Interviewer: The target is a DUF2513 domain-containing protein from Photorhabdus: MDNYPRELQRELLELLADPEYDGFDVYEYRNFIDKFSSENILIANLEYLIGHGLITGRVSKKLVNPNSIKITSKGIDFLSDDGGLGAILNVTVVKFHDDTIEKIAQFIESSALPKQDKESFLKQLRTLPADGIKHLMTKLIDLGLAQGPAAFQLISSVIQS

The starting minibinder is: SRPYREFVERILERLRRHSDSPIEVLARYSDDDGTLILIVRFERLIIVFTRIDGIIDVYIVPQ

Designer: All structures here are computed models of target and binder, so every outcome is a prediction, not a measurement.

Interviewer: The first trial is p.Ile11Asn + p.Arg14Lys + p.Tyr59Phe. On the binder's helix, Ile11 has no steady contact and Arg14 grazes target Asp25 and Tyr27. Its strand residue Tyr59 packs against target Leu63 and Asn65.

Designer: Predicted affinity increases greatly, making this the working design. Lys14 packs against target Asp25 and Tyr27 and forms a salt bridge with Asp25, Asn11 brushes Asp25 and Val26, and Phe59 adds target Arg58 to its contacts. The charge pair and extra packing plausibly help, though no mutation is isolated.

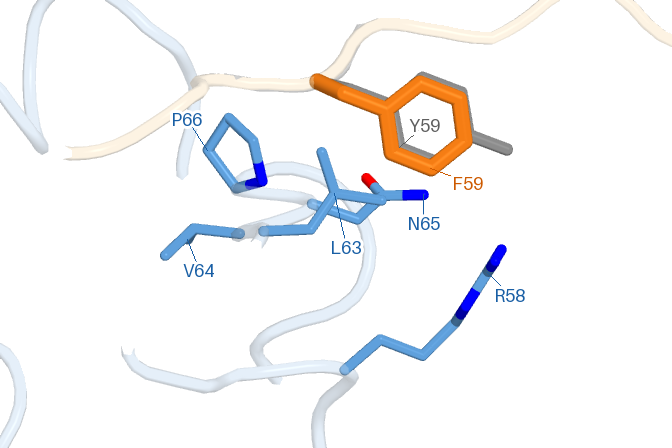
Position 59 with p.Tyr59Phe, old side chain gray and new orange, beside target Arg58, Leu63 and Asn65 in blue. Dashes in these pictures mark polar contacts in a single prediction; some don't hold up in repeat predictions, and the text doesn't count them.

Interviewer: What about p.Phe7Ile + p.Leu15Phe + p.Glu43Val? Phe7 skims target Asn67, Leu15 rests on target Val26 and Tyr27, and loop residue Glu43 forms a salt bridge with target Arg30.

Designer: The modelled interface deteriorates sharply. Ile7 loses contact and Phe15 additionally reaches Arg30. Val43 packs against that arginine with a backbone hydrogen bond, but cannot pair with its charge, which may explain part of the loss.

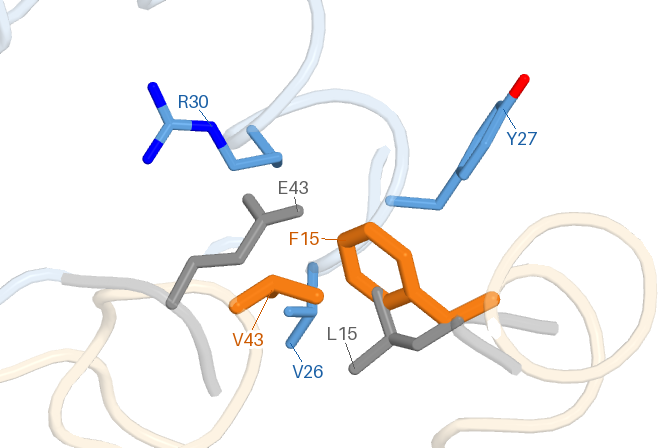
Mutations p.Leu15Phe + p.Glu43Val with target Val26, Tyr27 and Arg30.

Interviewer: Next is p.Asp57Glu, in the binder's last strand. Asp57 has a salt bridge to target Arg58 and a hydrogen bond to target Asn65.

Designer: It is predicted to stabilize the complex and joins the working design. Glu57 keeps both interactions, so perhaps its extra methylene lets the carboxylate reach them more comfortably.

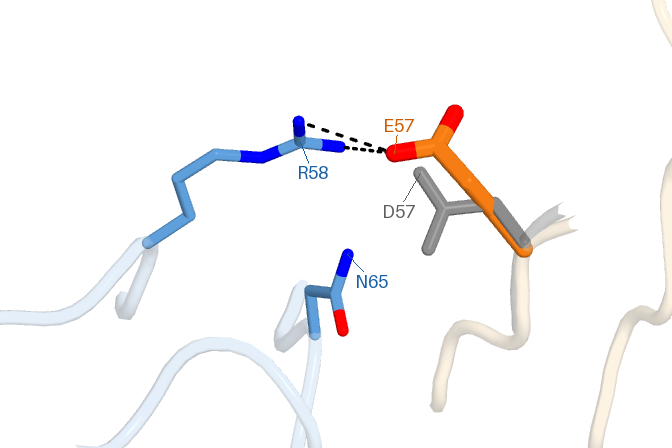
Mutation p.Asp57Glu with target Arg58 and Asn65.

Interviewer: And p.Pro3Glu + p.Val61Ile? Pro3 has no lasting contact, while Val61 lightly touches target Lys62 and Leu63.

Designer: Predicted affinity increases, and both enter the working design. Glu3 stays off the target and Ile61 makes the same light touch, so the contacts don't explain the gain.

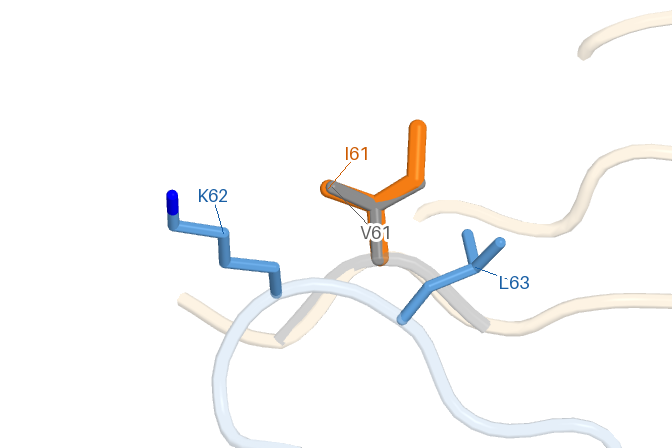
Mutation p.Val61Ile with target Lys62 and Leu63.

Interviewer: Then p.Lys14Met + p.Pro62Ala. Lys14 meets target Asp25 and Tyr27, and Pro62 nestles among target Glu39, Ile43, Lys61, Lys62 and Leu63.

Designer: Predicted affinity decreases steeply, and the binder cannot be placed reliably. Methionine lacks the charge for Asp25 and alanine lacks proline's rigid ring, so either could be responsible.

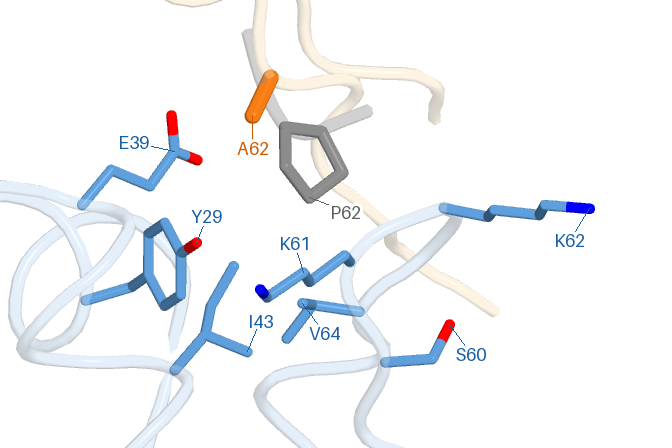
Mutation p.Pro62Ala, overlaid on the earlier pose, with target Glu39, Ile43, Lys61 and Lys62.

Interviewer: How does p.His18Leu + p.Val58Met fare? The binder's His18 leans on target Tyr27, and its Val58 on target Val26.

Designer: The pair is predicted to destabilize the complex severely. Leu18 adds target Arg30 and Met58 adds target Pro66, but binder Leu15, Leu45 and Ile47 lose packing on target Tyr27, Tyr29 and Val26, respectively. The new side chains may unseat their neighbours.

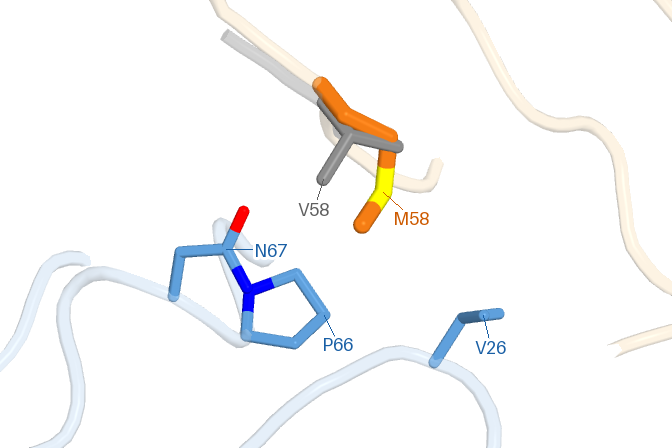
Mutation p.Val58Met with target Val26, Pro66 and Asn67.

Interviewer: What does p.Glu43Ala do alone, at the salt bridge with target Arg30?

Designer: Predicted affinity decreases. Ala43 hardly reaches the arginine, which suggests that the long, negatively charged side chain contributes.

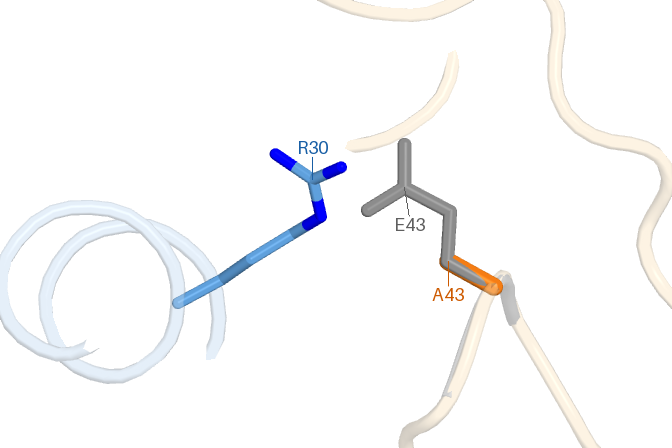
Mutation p.Glu43Ala with target Arg30.

Interviewer: In p.Glu6Ala + p.Glu13Asp + p.Asp32Pro, none of the original residues steadily touches the target.

Designer: The modelled interface deteriorates. The replacements stay off the target too, leaving no explanation in the contacts. Aspartate suits helices poorly and proline restricts loops, so the binder's fold may be affected.

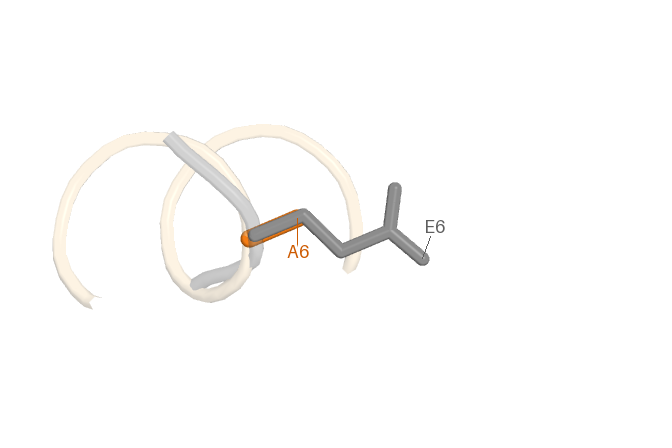
Mutation p.Glu6Ala, with no target residue near enough to draw.

Interviewer: Now p.His18Ile + p.Arg44His. His18 sits against target Tyr27, and loop residue Arg44 has no consistent partner on the target.

Designer: There is a large decrease in predicted affinity. Ile18 touches target Tyr27 and Arg30, while His44 stays clear. Binder Lys14, Leu15 and Leu45 lose packing on target Asp25, Tyr27 and Tyr29. The resemblance to the Leu18 trial hints that histidine seats the helix better, though neither change comes alone.

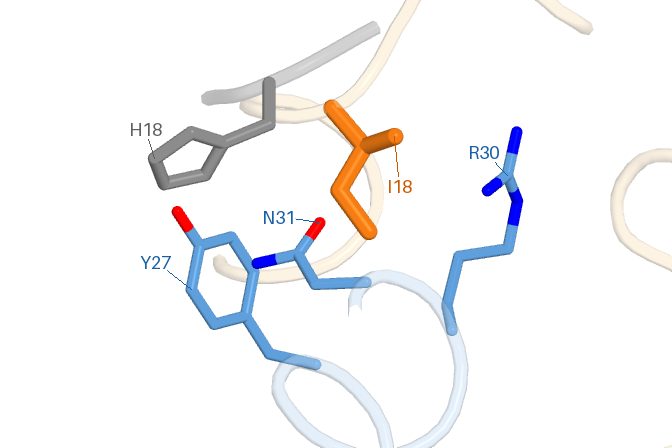
Mutation p.His18Ile with target Tyr27, Arg30 and Asn31.

Interviewer: What about p.Leu15Val, where leucine spans target Val26 and Tyr27?

Designer: It is predicted to destabilize the complex greatly. Val15 retains only Tyr27, and binder Lys14 stops packing on target Asp25. Valine is probably too short for this hydrophobic patch, and its branching is less suited to a helix.

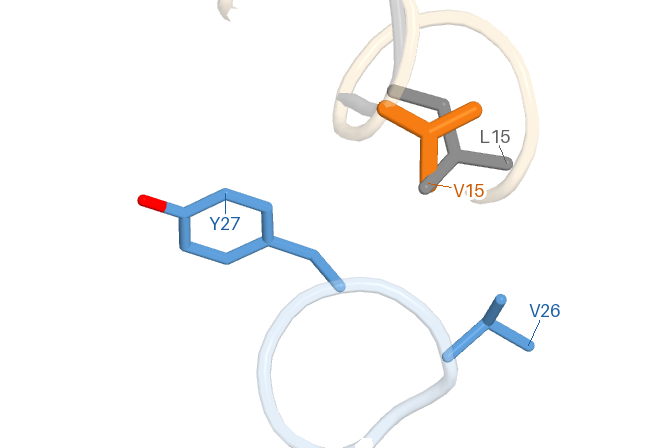
Mutation p.Leu15Val with target Val26 and Tyr27.

Interviewer: And p.Ile39Thr? Ile39 lies in the binder's second strand, without steady target contact.

Designer: The modelled interface deteriorates badly. Thr39 also stays off the target, yet binder Lys14 loses its salt bridge to target Asp25 and its packing on Asp25 and Tyr27. Isoleucine may support the helix from within the fold, a job that smaller, polar threonine does poorly.

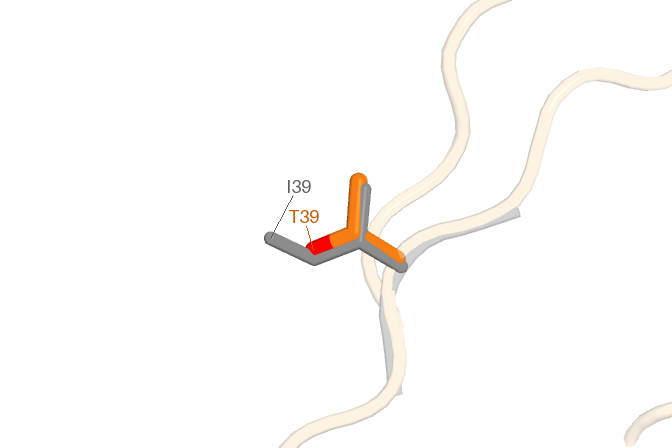
Mutation p.Ile39Thr, with no target residue within drawing range.

Interviewer: Next comes p.Phe7Arg + p.Arg44Leu + p.Gln63Leu. Phe7 grazes target Asn67, Arg44 makes no steady contact, and terminal Gln63 has a backbone hydrogen bond with target Glu39.

Designer: Predicted affinity decreases sharply. Arg7 and Leu44 stay off the target, and Leu63 only brushes Glu39. Binder Phe42 gains packing on target Arg30, but binder Lys14, Glu57 and Val58 each lose an interaction, suggesting a shifted fit with no single identifiable cause.

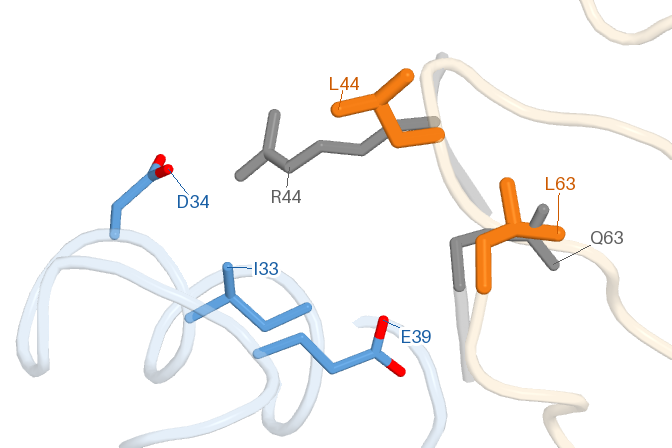
Mutations p.Gln63Leu + p.Arg44Leu with target Ile33, Asp34 and Glu39.

Interviewer: In p.Ile47Phe + p.Val58Ala, both original strand residues pack against target Val26.

Designer: The modelled interface deteriorates greatly. Phe47 still meets Val26, but Ala58 merely skims it and target Val64 through Asn67. Despite gains elsewhere, binder Leu15 loses target Tyr27, and binder Leu45 loses target Tyr29 and Arg30. Enlarging one side chain while shrinking the other probably reshapes the hydrophobic surface.

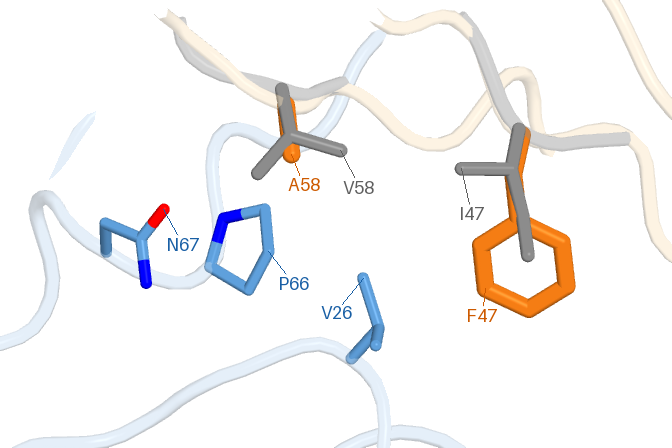
Mutations p.Val58Ala + p.Ile47Phe with target Val26, Pro66 and Asn67.

Interviewer: What happens with p.Leu15Pro + p.Phe59Ser? Leu15 covers target Val26 and Tyr27, and Phe59 covers target Leu63 and Asn65.

Designer: Predicted affinity decreases drastically, with no dependable placement for the binder. Proline tends to break helices and serine offers little packing surface, so both are plausible causes.

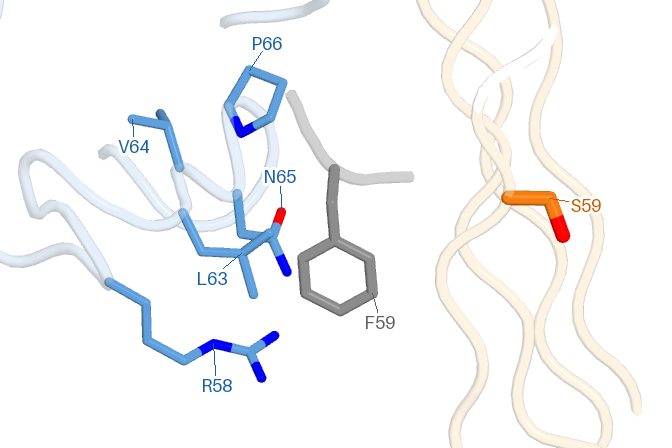
Mutation p.Phe59Ser, overlaid on the earlier pose, with target Arg58, Leu63 and Asn65.

Interviewer: Then p.Phe7Leu + p.Glu43Gln + p.Phe59Leu. The originals respectively graze target Asn67, pair with target Arg30, and pack against target Leu63 and Asn65.

Designer: These are predicted to destabilize the complex. Leu7 loses contact, Leu59 keeps its partners, and Gln43 trades the salt bridge for a hydrogen bond. Binder Glu57 and Val58 also lose interactions. The missing charge may contribute, consistent with the Ala43 and Val43 trials.

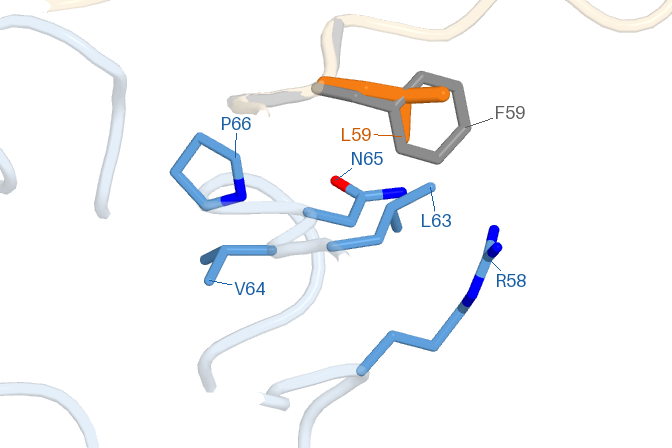
Mutation p.Phe59Leu with target Arg58, Leu63 and Asn65.

Interviewer: How about p.Arg44Lys + p.Ile60Thr? Arg44 has no steady contact. Ile60 packs against target Val26, Tyr29 and Pro66, and shares a backbone hydrogen bond with target Val64.

Designer: Predicted affinity decreases. Lys44 stays clear, and Thr60 keeps the backbone bond but packs only on Tyr29. Binder Leu45 gains target Ile33, while binder Glu57 and Gln63 lose hydrogen bonds. Threonine seems too small and polar for this hydrophobic spot.

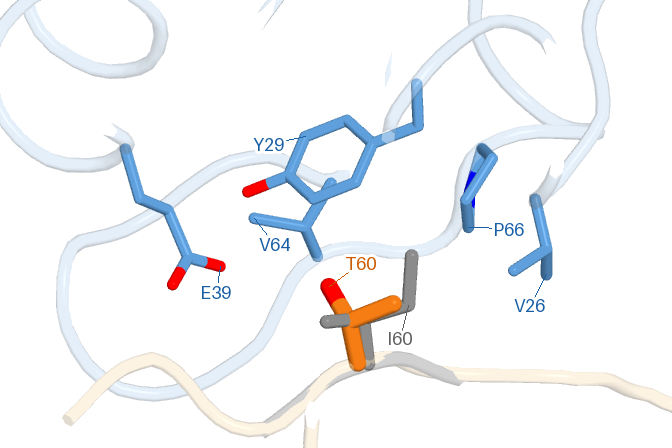
Mutation p.Ile60Thr with target Val26, Tyr29, Val64 and Pro66.

Interviewer: And p.Gln63Leu by itself, where the binder's backbone bonds with target Glu39?

Designer: The modelled interface deteriorates sharply. That bond disappears, and binder Lys14 stops packing on target Asp25. Leucine has the same backbone, so the effect is presumably indirect, perhaps through repositioning the tail. It could also account for the earlier triple mutation containing it.

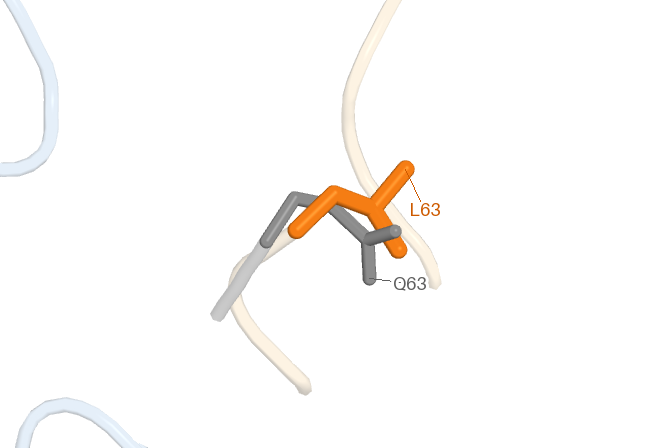
Mutation p.Gln63Leu, with the old binder overlaid on the new pose and no target residue close enough to draw.

Interviewer: What of p.Leu15Met + p.Ser19Pro? Leu15 contacts target Val26 and Tyr27, and Ser19, just past the helix, brushes target Arg30.

Designer: Predicted affinity decreases. Met15 keeps both partners and Pro19 loses contact. Binder Phe42 picks up Arg30, but binder Lys14 loses packing on target Asp25, and binder Glu57 its bond to target Asn65. Either flexible methionine or rigid proline might shift the fit.

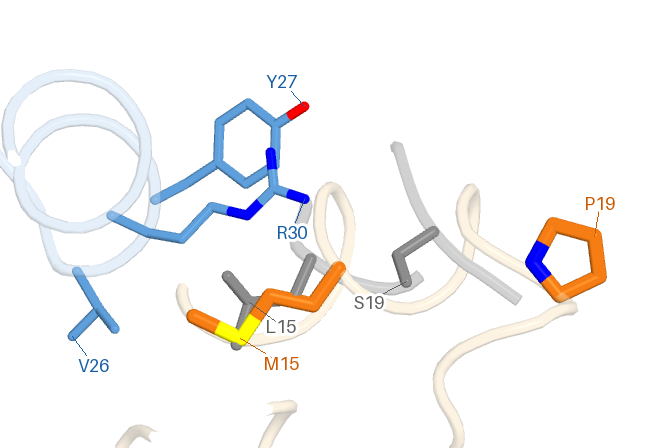
Mutations p.Leu15Met + p.Ser19Pro with target Val26, Tyr27 and Arg30.

Interviewer: Consider p.Phe59Tyr + p.Ile60Val. Phe59 lies against target Leu63 and Asn65, and Ile60 against target Val26, Tyr29 and Pro66, bonding to Val64 through its backbone.

Designer: The pair is predicted to destabilize the complex. Those contacts all persist, but binder Leu45 loses target Tyr29. The added hydroxyl or the shorter side chain may loosen the packing.

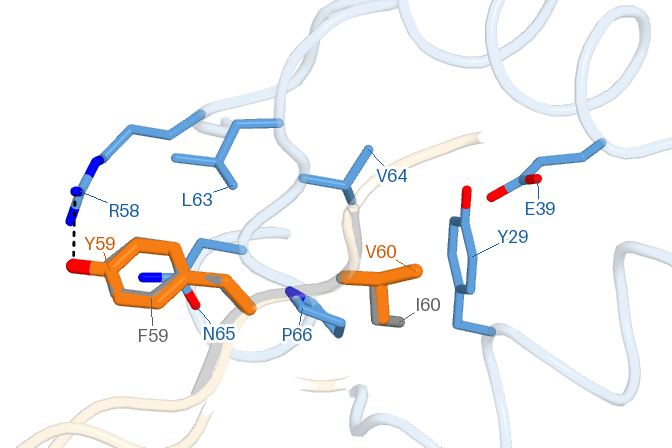
Mutations p.Ile60Val + p.Phe59Tyr with target Tyr29, Leu63, Val64, Asn65 and Pro66.

Interviewer: Which design comes out best?

Designer: The one carrying p.Pro3Glu + p.Ile11Asn + p.Arg14Lys + p.Asp57Glu + p.Tyr59Phe + p.Val61Ile. Its modelled interface is confident, and its predicted affinity is far above the starting design's: SREYREFVERNLEKLRRHSDSPIEVLARYSDDDGTLILIVRFERLIIVFTRIDGIIEVFIIPQ

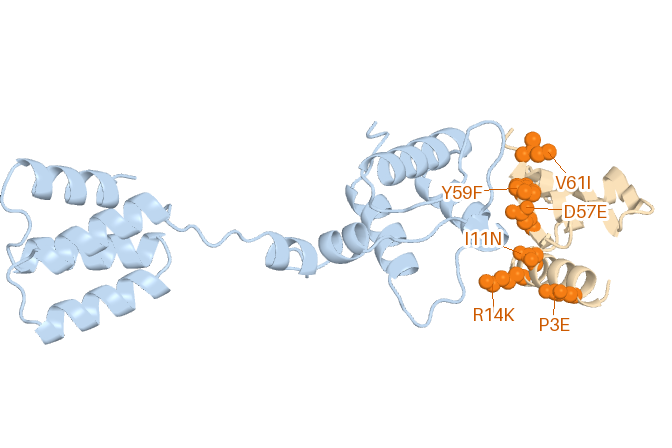
The final complex, target pale blue and binder pale orange, with side chains that differ from the start as orange spheres.

Interviewer: What does this target want from a binder?

Designer: The predictions favor a closely fitted, mostly hydrophobic surface over target Val26, Tyr27 and Tyr29, supplied by binder Leu15, His18, Leu45, Ile47, Val58 and Ile60. They favor complementary charges around it: binder Lys14 for target Asp25, Glu43 for target Arg30, and Glu57 for target Arg58. Along the target's Lys61 to Asn65 loop, they favor the rings of binder Phe59 and Pro62, with Ile60 bonding backbone to backbone with target Val64.

Several of these preferences rest on combined mutations. The clearest things to avoid are shortening binder Leu15, stripping Glu43 of its charged side chain, making Ile39 small and polar, and replacing Gln63 with leucine. Added bulk also calls for caution, since new contacts often come with the loss of neighbouring ones.